Mutating an antibody Fv against UPF0235 protein A2X99_01575

The starting design is an antibody Fv that sits mainly across two helical stretches of its target, UPF0235 protein A2X99_01575 from unclassified Deltaproteobacteria. All structures and binding outcomes here come from a model, and none has been measured.

Target, possibly one domain of the protein: MNRKSSSSSQNNPLPFIEETPKGVFIRVRLQPRSSKNAVEGVQENSLKIKLTAPPVEGEANRALIEFLSDILGIRKTALSIDSGTKSREKRVKVEGLGVKDIAQRLSVALNLD

Starting design: VH: EVQLQESGPGLVQPSQSLSITCTVSGFSLSDFWTHWVRQSPGKGLEWLGVIFSRGKTAYNAAFISRLSISKDNSKSQVFFKMNSLQTNDTAIYFCVRLDTEGFVLDYWGQGTLVTVSA VL: DVLMTQTPLSLPVSLGDQASISCRSSQTNPLLKLINPNEWYLQKPGQSPKLLIYKASNRASGVPDRFSGSGSGTDFTLKISRVEAADLGVYYCFQSLLNLQTFGGGTKLEIK

The prefixes H: and L: mark the binder's heavy and light chains, and unprefixed residues belong to the target. Numbering is sequential along each chain.

H:Trp33 and H:Phe52 cover Ile71 and Val108, while H:Arg54 lies against Asp70, near the positively charged Lys76. From CDR-H3, H:Phe103 rests on Gln104, Arg105 and Val108. In the light chain, L:Leu31 and L:Leu34 meet the loop at Pro13 and Leu14, L:Ile35 contacts Ala103 and Gln104, L:Lys55 forms a salt bridge with Asp101, and L:Leu98 hydrogen bonds to Ser107. Each mutant is made from, and compared with, the best design so far, called the working design.

1. What happens with H:Arg54Ser/H:Glu101Arg/H:Phe103His? Computed binding goes down sharply, and the starting design stays. The model cannot place this mutant reliably, so its contacts are unknown. Serine shortens the side chain against Asp70, histidine puts a more polar ring by Val108, and arginine brings positive charge to a position that grazes Arg105. Any of these could contribute.

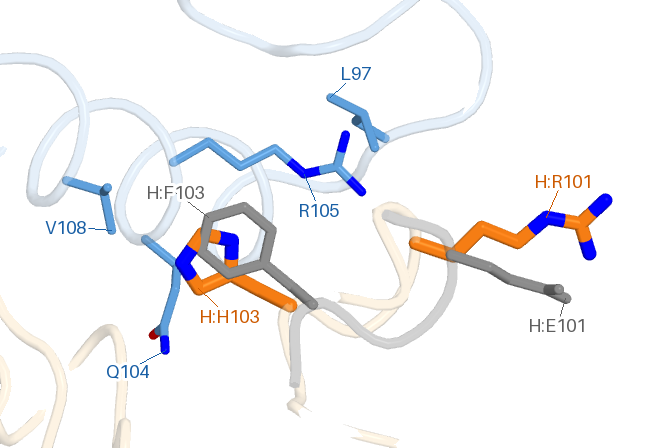
H:Phe103His and H:Glu101Arg near the target's Gln104, Arg105 and Val108, with old side chains in gray, new ones in orange and target residues in blue. Each close-up shows one of several predicted models, with close polar atoms joined by dashes; the text follows the consensus of the predictions, so the two can differ.

2. What does H:Ala58Ile do? The modelled interaction gets stronger, and this mutant becomes the working design. The CDR-H2 alanine lay against Asn111, whereas isoleucine lightly brushes Val108 and Ala109. A larger nonpolar side chain plausibly suits these hydrophobic helix residues. The new contacts are faint, however, and H:Phe52 loses Leu112, so they explain the gain only in part.

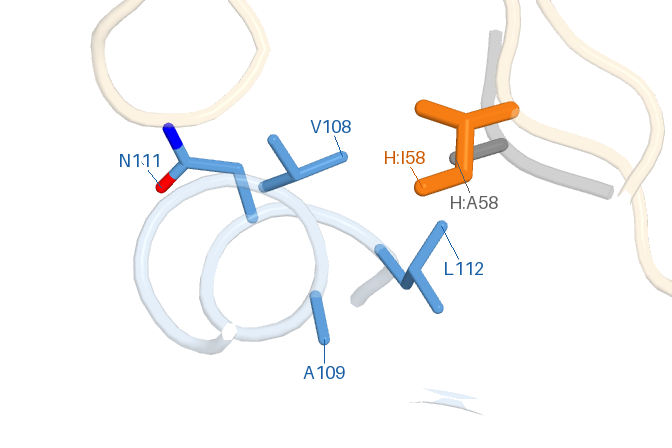
H:Ala58Ile with Val108, Ala109, Asn111 and Leu112.

3. How does H:Trp33Phe/H:Arg54His/H:Phe103Leu fare? Computed binding goes down, and the mutant is set aside. No dependable arrangement of the complex emerges. All the mutations shrink contacting side chains: the tryptophan on Ile71, the arginine on Asp70 and the phenylalanine on Gln104 and Arg105. A looser fit is a reasonable guess, though no single mutation can be blamed.

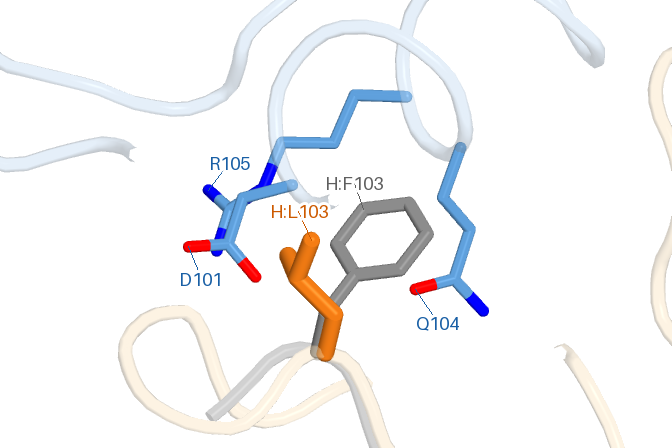
H:Phe103Leu, laid onto the earlier design's pose, with Asp101, Gln104 and Arg105.

4. What comes of H:Trp33Met/L:Leu31Tyr/L:Ile35Asn? The modelled interaction gets much weaker, so none of them is kept. The mutant's position on the target is uncertain. Methionine removes the broad ring against Ile71, tyrosine adds bulk by Pro13 and Leu14, and asparagine puts a polar group where isoleucine met Ala103 and Gln104. Several nonpolar contacts may be disturbed at once.

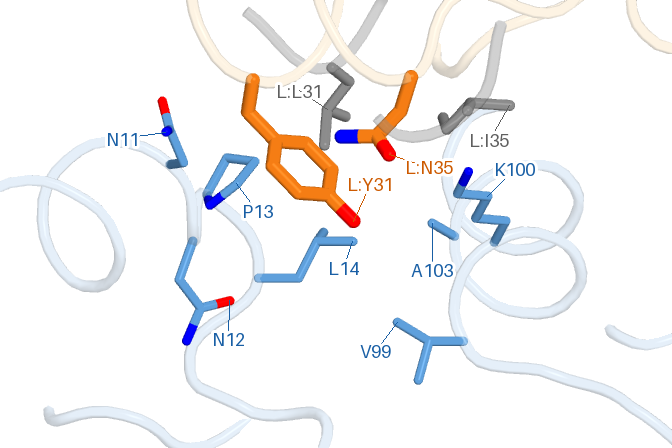
L:Leu31Tyr and L:Ile35Asn, laid onto the earlier design's pose, near Pro13, Leu14, Lys100 and Ala103.

5. What is the effect of H:Thr100Asn/L:Ser96Asn/L:Leu97Phe? Computed binding goes up, and all three enter the working design. In CDR-L3, L:Asn96 makes a backbone hydrogen bond to Gln104 where serine had no lasting contact, and L:Phe97 settles against Ser107, which leucine only skimmed. H:Asn100 keeps the backbone bond to Arg105 but gives up threonine's contact with Gly73. Elsewhere, H:Arg54 is no longer close to Lys76, L:Leu34 leaves Leu14, and L:Leu98 loses its backbone-to-backbone bond with Ser107. A closer fit of CDR-L3 along the helix may help, but the credit belongs to the set.

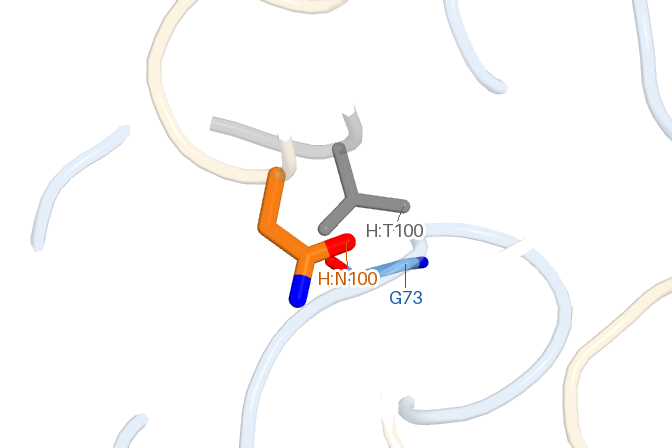
H:Thr100Asn beside the target's Gly73.

6. Where does H:Arg54Ile lead? The modelled interaction gets weaker, and arginine stays. In the working design this CDR-H2 arginine lies along Glu66 and Asp70 and forms a salt bridge with Glu66. Isoleucine retains the contact and backbone hydrogen bond with Asp70 but loses Glu66, and H:Phe52 also comes away from Asp70. This acidic side of the helix appears to prefer a long, positively charged partner.

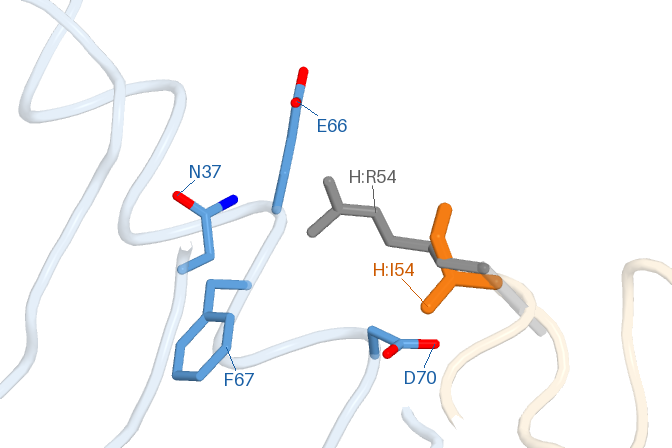
H:Arg54Ile with Asn37, Glu66, Phe67 and Asp70.

7. What follows from H:Phe52Val? Computed binding goes down, leaving the working design as it is. Phenylalanine spanned Asp70 and Ala109, while valine only just reaches Asp70. H:Ile58 gains contact with Val108 and L:Leu34 with Leu14, but H:Trp33 loses Gly73 and L:Leu98 loses Asn111. The space between the helices probably calls for the reach of an aromatic ring.

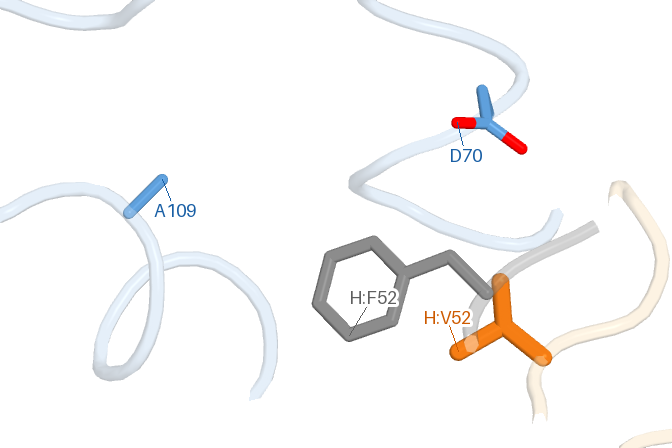
H:Phe52Val with Asp70 and Ala109.

8. How does the design respond to H:Phe103Asp? The modelled interaction becomes far weaker, and the mutation is dropped. The ring lay across Gln104, Arg105 and Val108, and with aspartate the model finds no convincing placement. An acid near Arg105 might look attractive, but it removes the nonpolar surface against Val108, and burying a charge is costly. Because this mutation is made alone, it points directly to the importance of this position.

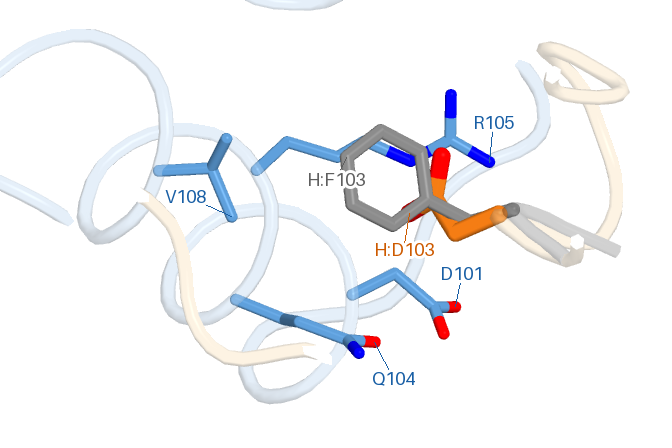
H:Phe103Asp, laid onto the earlier design's pose, with Asp101, Gln104, Arg105 and Val108.

9. What does L:Pro37Leu change? Computed binding goes down, so proline remains. Both residues contact Gln104 from CDR-L1. Nearby, L:Leu34 gains Pro13 and trades its packing against Lys100 for a backbone hydrogen bond to it. These contacts do not clearly explain the loss. Proline restricts the backbone and may help hold the loop in shape.

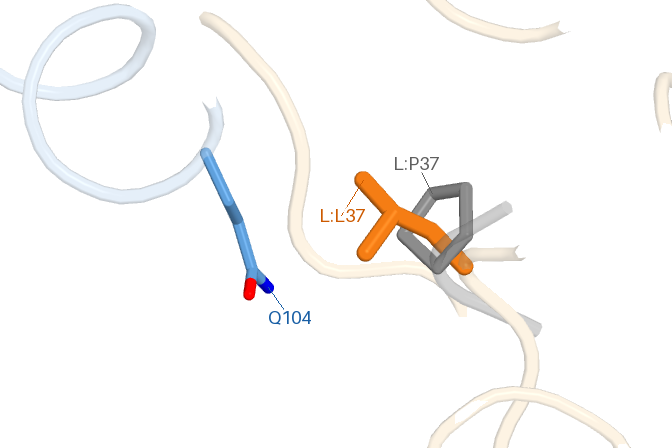
L:Pro37Leu beside Gln104.

10. What about H:Phe103Tyr/L:Asn29Leu/L:Asn96Phe? Computed binding goes down a long way, and the working design is unchanged. H:Tyr103 keeps Gln104 and Arg105 but loses Val108, which L:Phe96 now contacts while preserving the backbone bond to Gln104. L:Leu29 lacks even the asparagine's faint contact with Leu112 and Asp113, and the salt bridge from H:Arg54 to Glu66 disappears. The added hydroxyl and the new ring may compete for room near Val108, but their effects cannot be separated.

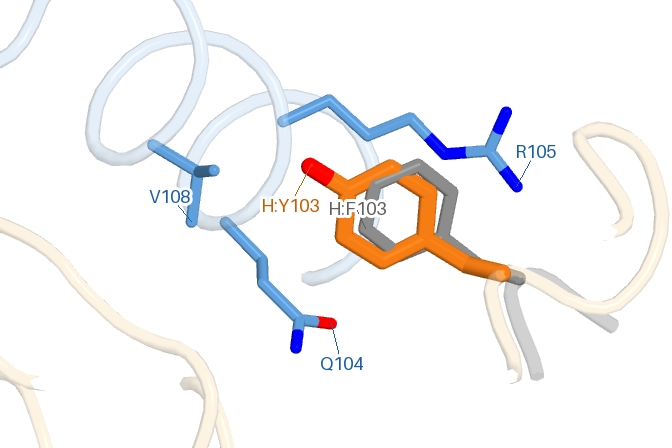
H:Phe103Tyr with Gln104, Arg105 and Val108.

11. What results from H:Asn100Ser? The modelled interaction gets much weaker, and asparagine is retained. Both residues hydrogen bond to Arg105 through their backbone, so the local contacts do not account for the drop. Further away, H:Arg54 comes close to the like charge of Lys76, and L:Leu98 loses its backbone bond to Ser107. This CDR-H3 side chain may influence how the whole Fv sits.

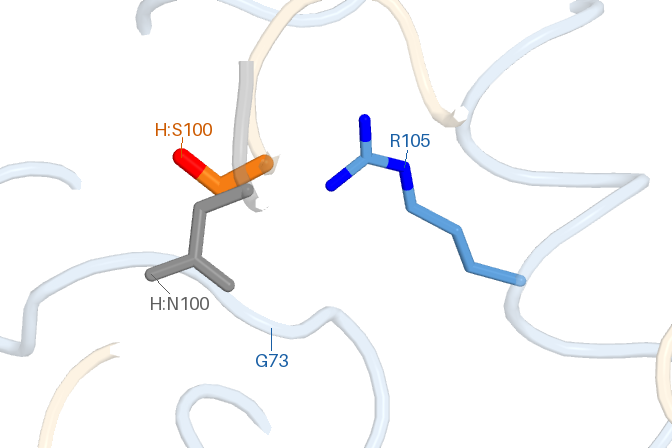
H:Asn100Ser with Gly73 and Arg105.

12. How does L:Leu31Met/L:Asn96Ser compare? Computed binding goes down, and neither mutation is carried forward. Methionine contacts Pro13 and Leu14 as leucine did. The return to L:Ser96 replaces the backbone bond to Gln104 with glancing contacts to Gln104 and Val108. Meanwhile L:Leu34 gains Leu14 and L:Leu98 loses Asn111. The result is consistent with asparagine positioning CDR-L3 for that bond, although methionine may share the blame.

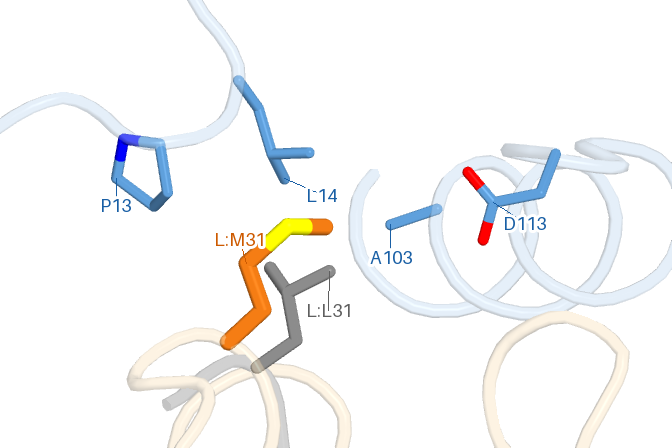
L:Leu31Met with Pro13, Leu14, Ala103 and Asp113.

13. What happens with H:Phe52Tyr/H:Lys56Arg? The modelled interaction gets stronger, making this the working design. H:Tyr52 stays on Asp70 and exchanges Ala109 for Ile71. The lysine scarcely reached Ala109, whereas H:Arg56 forms a salt bridge with Asp70, hydrogen bonds to the backbone of Asn37 and lies against Ile71. L:Lys55 also gains a hydrogen bond to Gln104. In exchange, H:Arg54 loses its backbone bond to Asp70 and nears Lys76, L:Leu34 leaves Lys100, and L:Leu98 leaves Asn111. Arginine's broad charged tip can engage several partners at once, which plausibly helps, but neither mutation is tested alone.

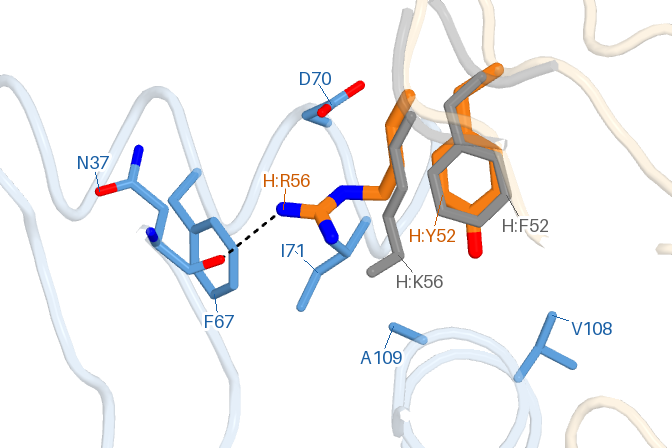
H:Phe52Tyr and H:Lys56Arg with Asn37, Asp70, Ile71 and Ala109.

14. What does H:Ile58Trp/H:Asn100Tyr/L:Pro37Ser do? Computed binding goes down steeply, and the mutant is discarded. The model cannot settle on how it docks. Large rings replace the isoleucine at the edge of Val108 and the asparagine by Arg105, while a flexible serine replaces the proline against Gln104. Crowding or a looser CDR-L1 could be responsible.

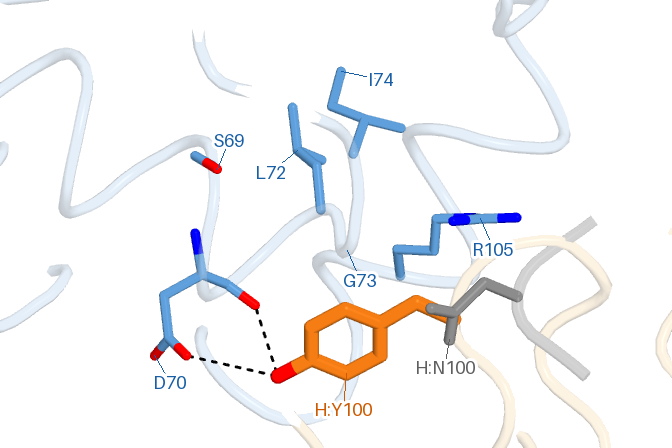
H:Asn100Tyr near Asp70, Gly73, Ile74 and Arg105.

15. How does H:Arg54Tyr/L:Leu31Ile fare? The modelled interaction gets far weaker, and the working design stands. Tyrosine loses the Glu66 salt bridge and makes only a passing contact with Asp70, while isoleucine still meets Pro13 and Leu14. H:Phe103 also loses Val108, L:Lys55 its bond to Gln104, and L:Leu98 its packing against Ser107. As with H:Arg54Ile, the salt bridge seems worth more than avoiding Lys76, though the light-chain mutation may add to the loss.

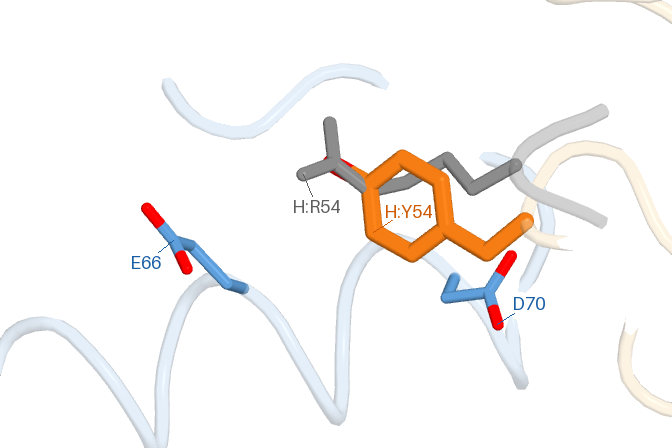
H:Arg54Tyr with Glu66 and Asp70.

The best design overall is mutant 13, which carries H:Phe52Tyr/H:Lys56Arg/H:Ala58Ile/H:Thr100Asn/L:Ser96Asn/L:Leu97Phe. Its computed binding is far above that of the starting design, and the model has moderate confidence in its interface.

Final design: VH: EVQLQESGPGLVQPSQSLSITCTVSGFSLSDFWTHWVRQSPGKGLEWLGVIYSRGRTIYNAAFISRLSISKDNSKSQVFFKMNSLQTNDTAIYFCVRLDNEGFVLDYWGQGTLVTVSA VL: DVLMTQTPLSLPVSLGDQASISCRSSQTNPLLKLINPNEWYLQKPGQSPKLLIYKASNRASGVPDRFSGSGSGTDFTLKISRVEAADLGVYYCFQNFLNLQTFGGGTKLEIK

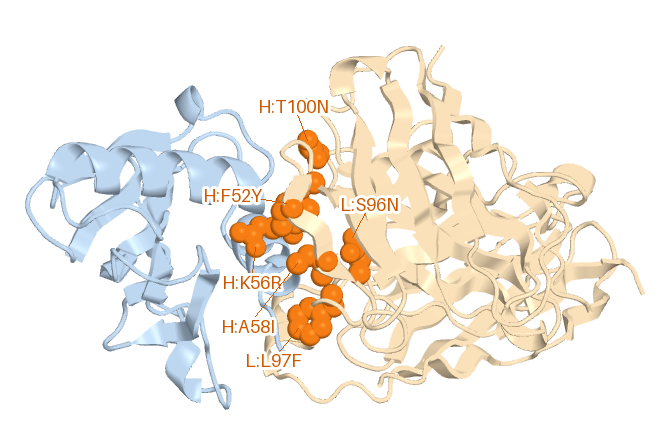
The whole final complex, with the target in pale blue, the binder in pale orange and side chains that differ from the start as orange spheres.

So what does this target want from a binder? Along the helix bearing Glu66, Asp70 and Ile71, the predictions favor positive charge beside aromatic rings: H:Arg54 for Glu66, H:Arg56 for Asp70, and H:Tyr52 and H:Trp33 against Ile71. Along the helix from Asp101 to Val108, they favor H:Phe103 over Gln104, Arg105 and Val108, with H:Asn100 and L:Pro37 alongside and the nonpolar H:Ile58 at the edge. The best design also pairs L:Lys55 with Asp101, L:Asn96 with Gln104, L:Phe97 and L:Leu98 with Ser107, and L:Leu31 with Pro13 and Leu14, though these are not tested singly.

The clearest predicted losses to avoid come from an acid in place of H:Phe103, serine in place of H:Asn100, an uncharged residue in place of H:Arg54, a small side chain in place of the ring at H:52, and leucine in place of L:Pro37.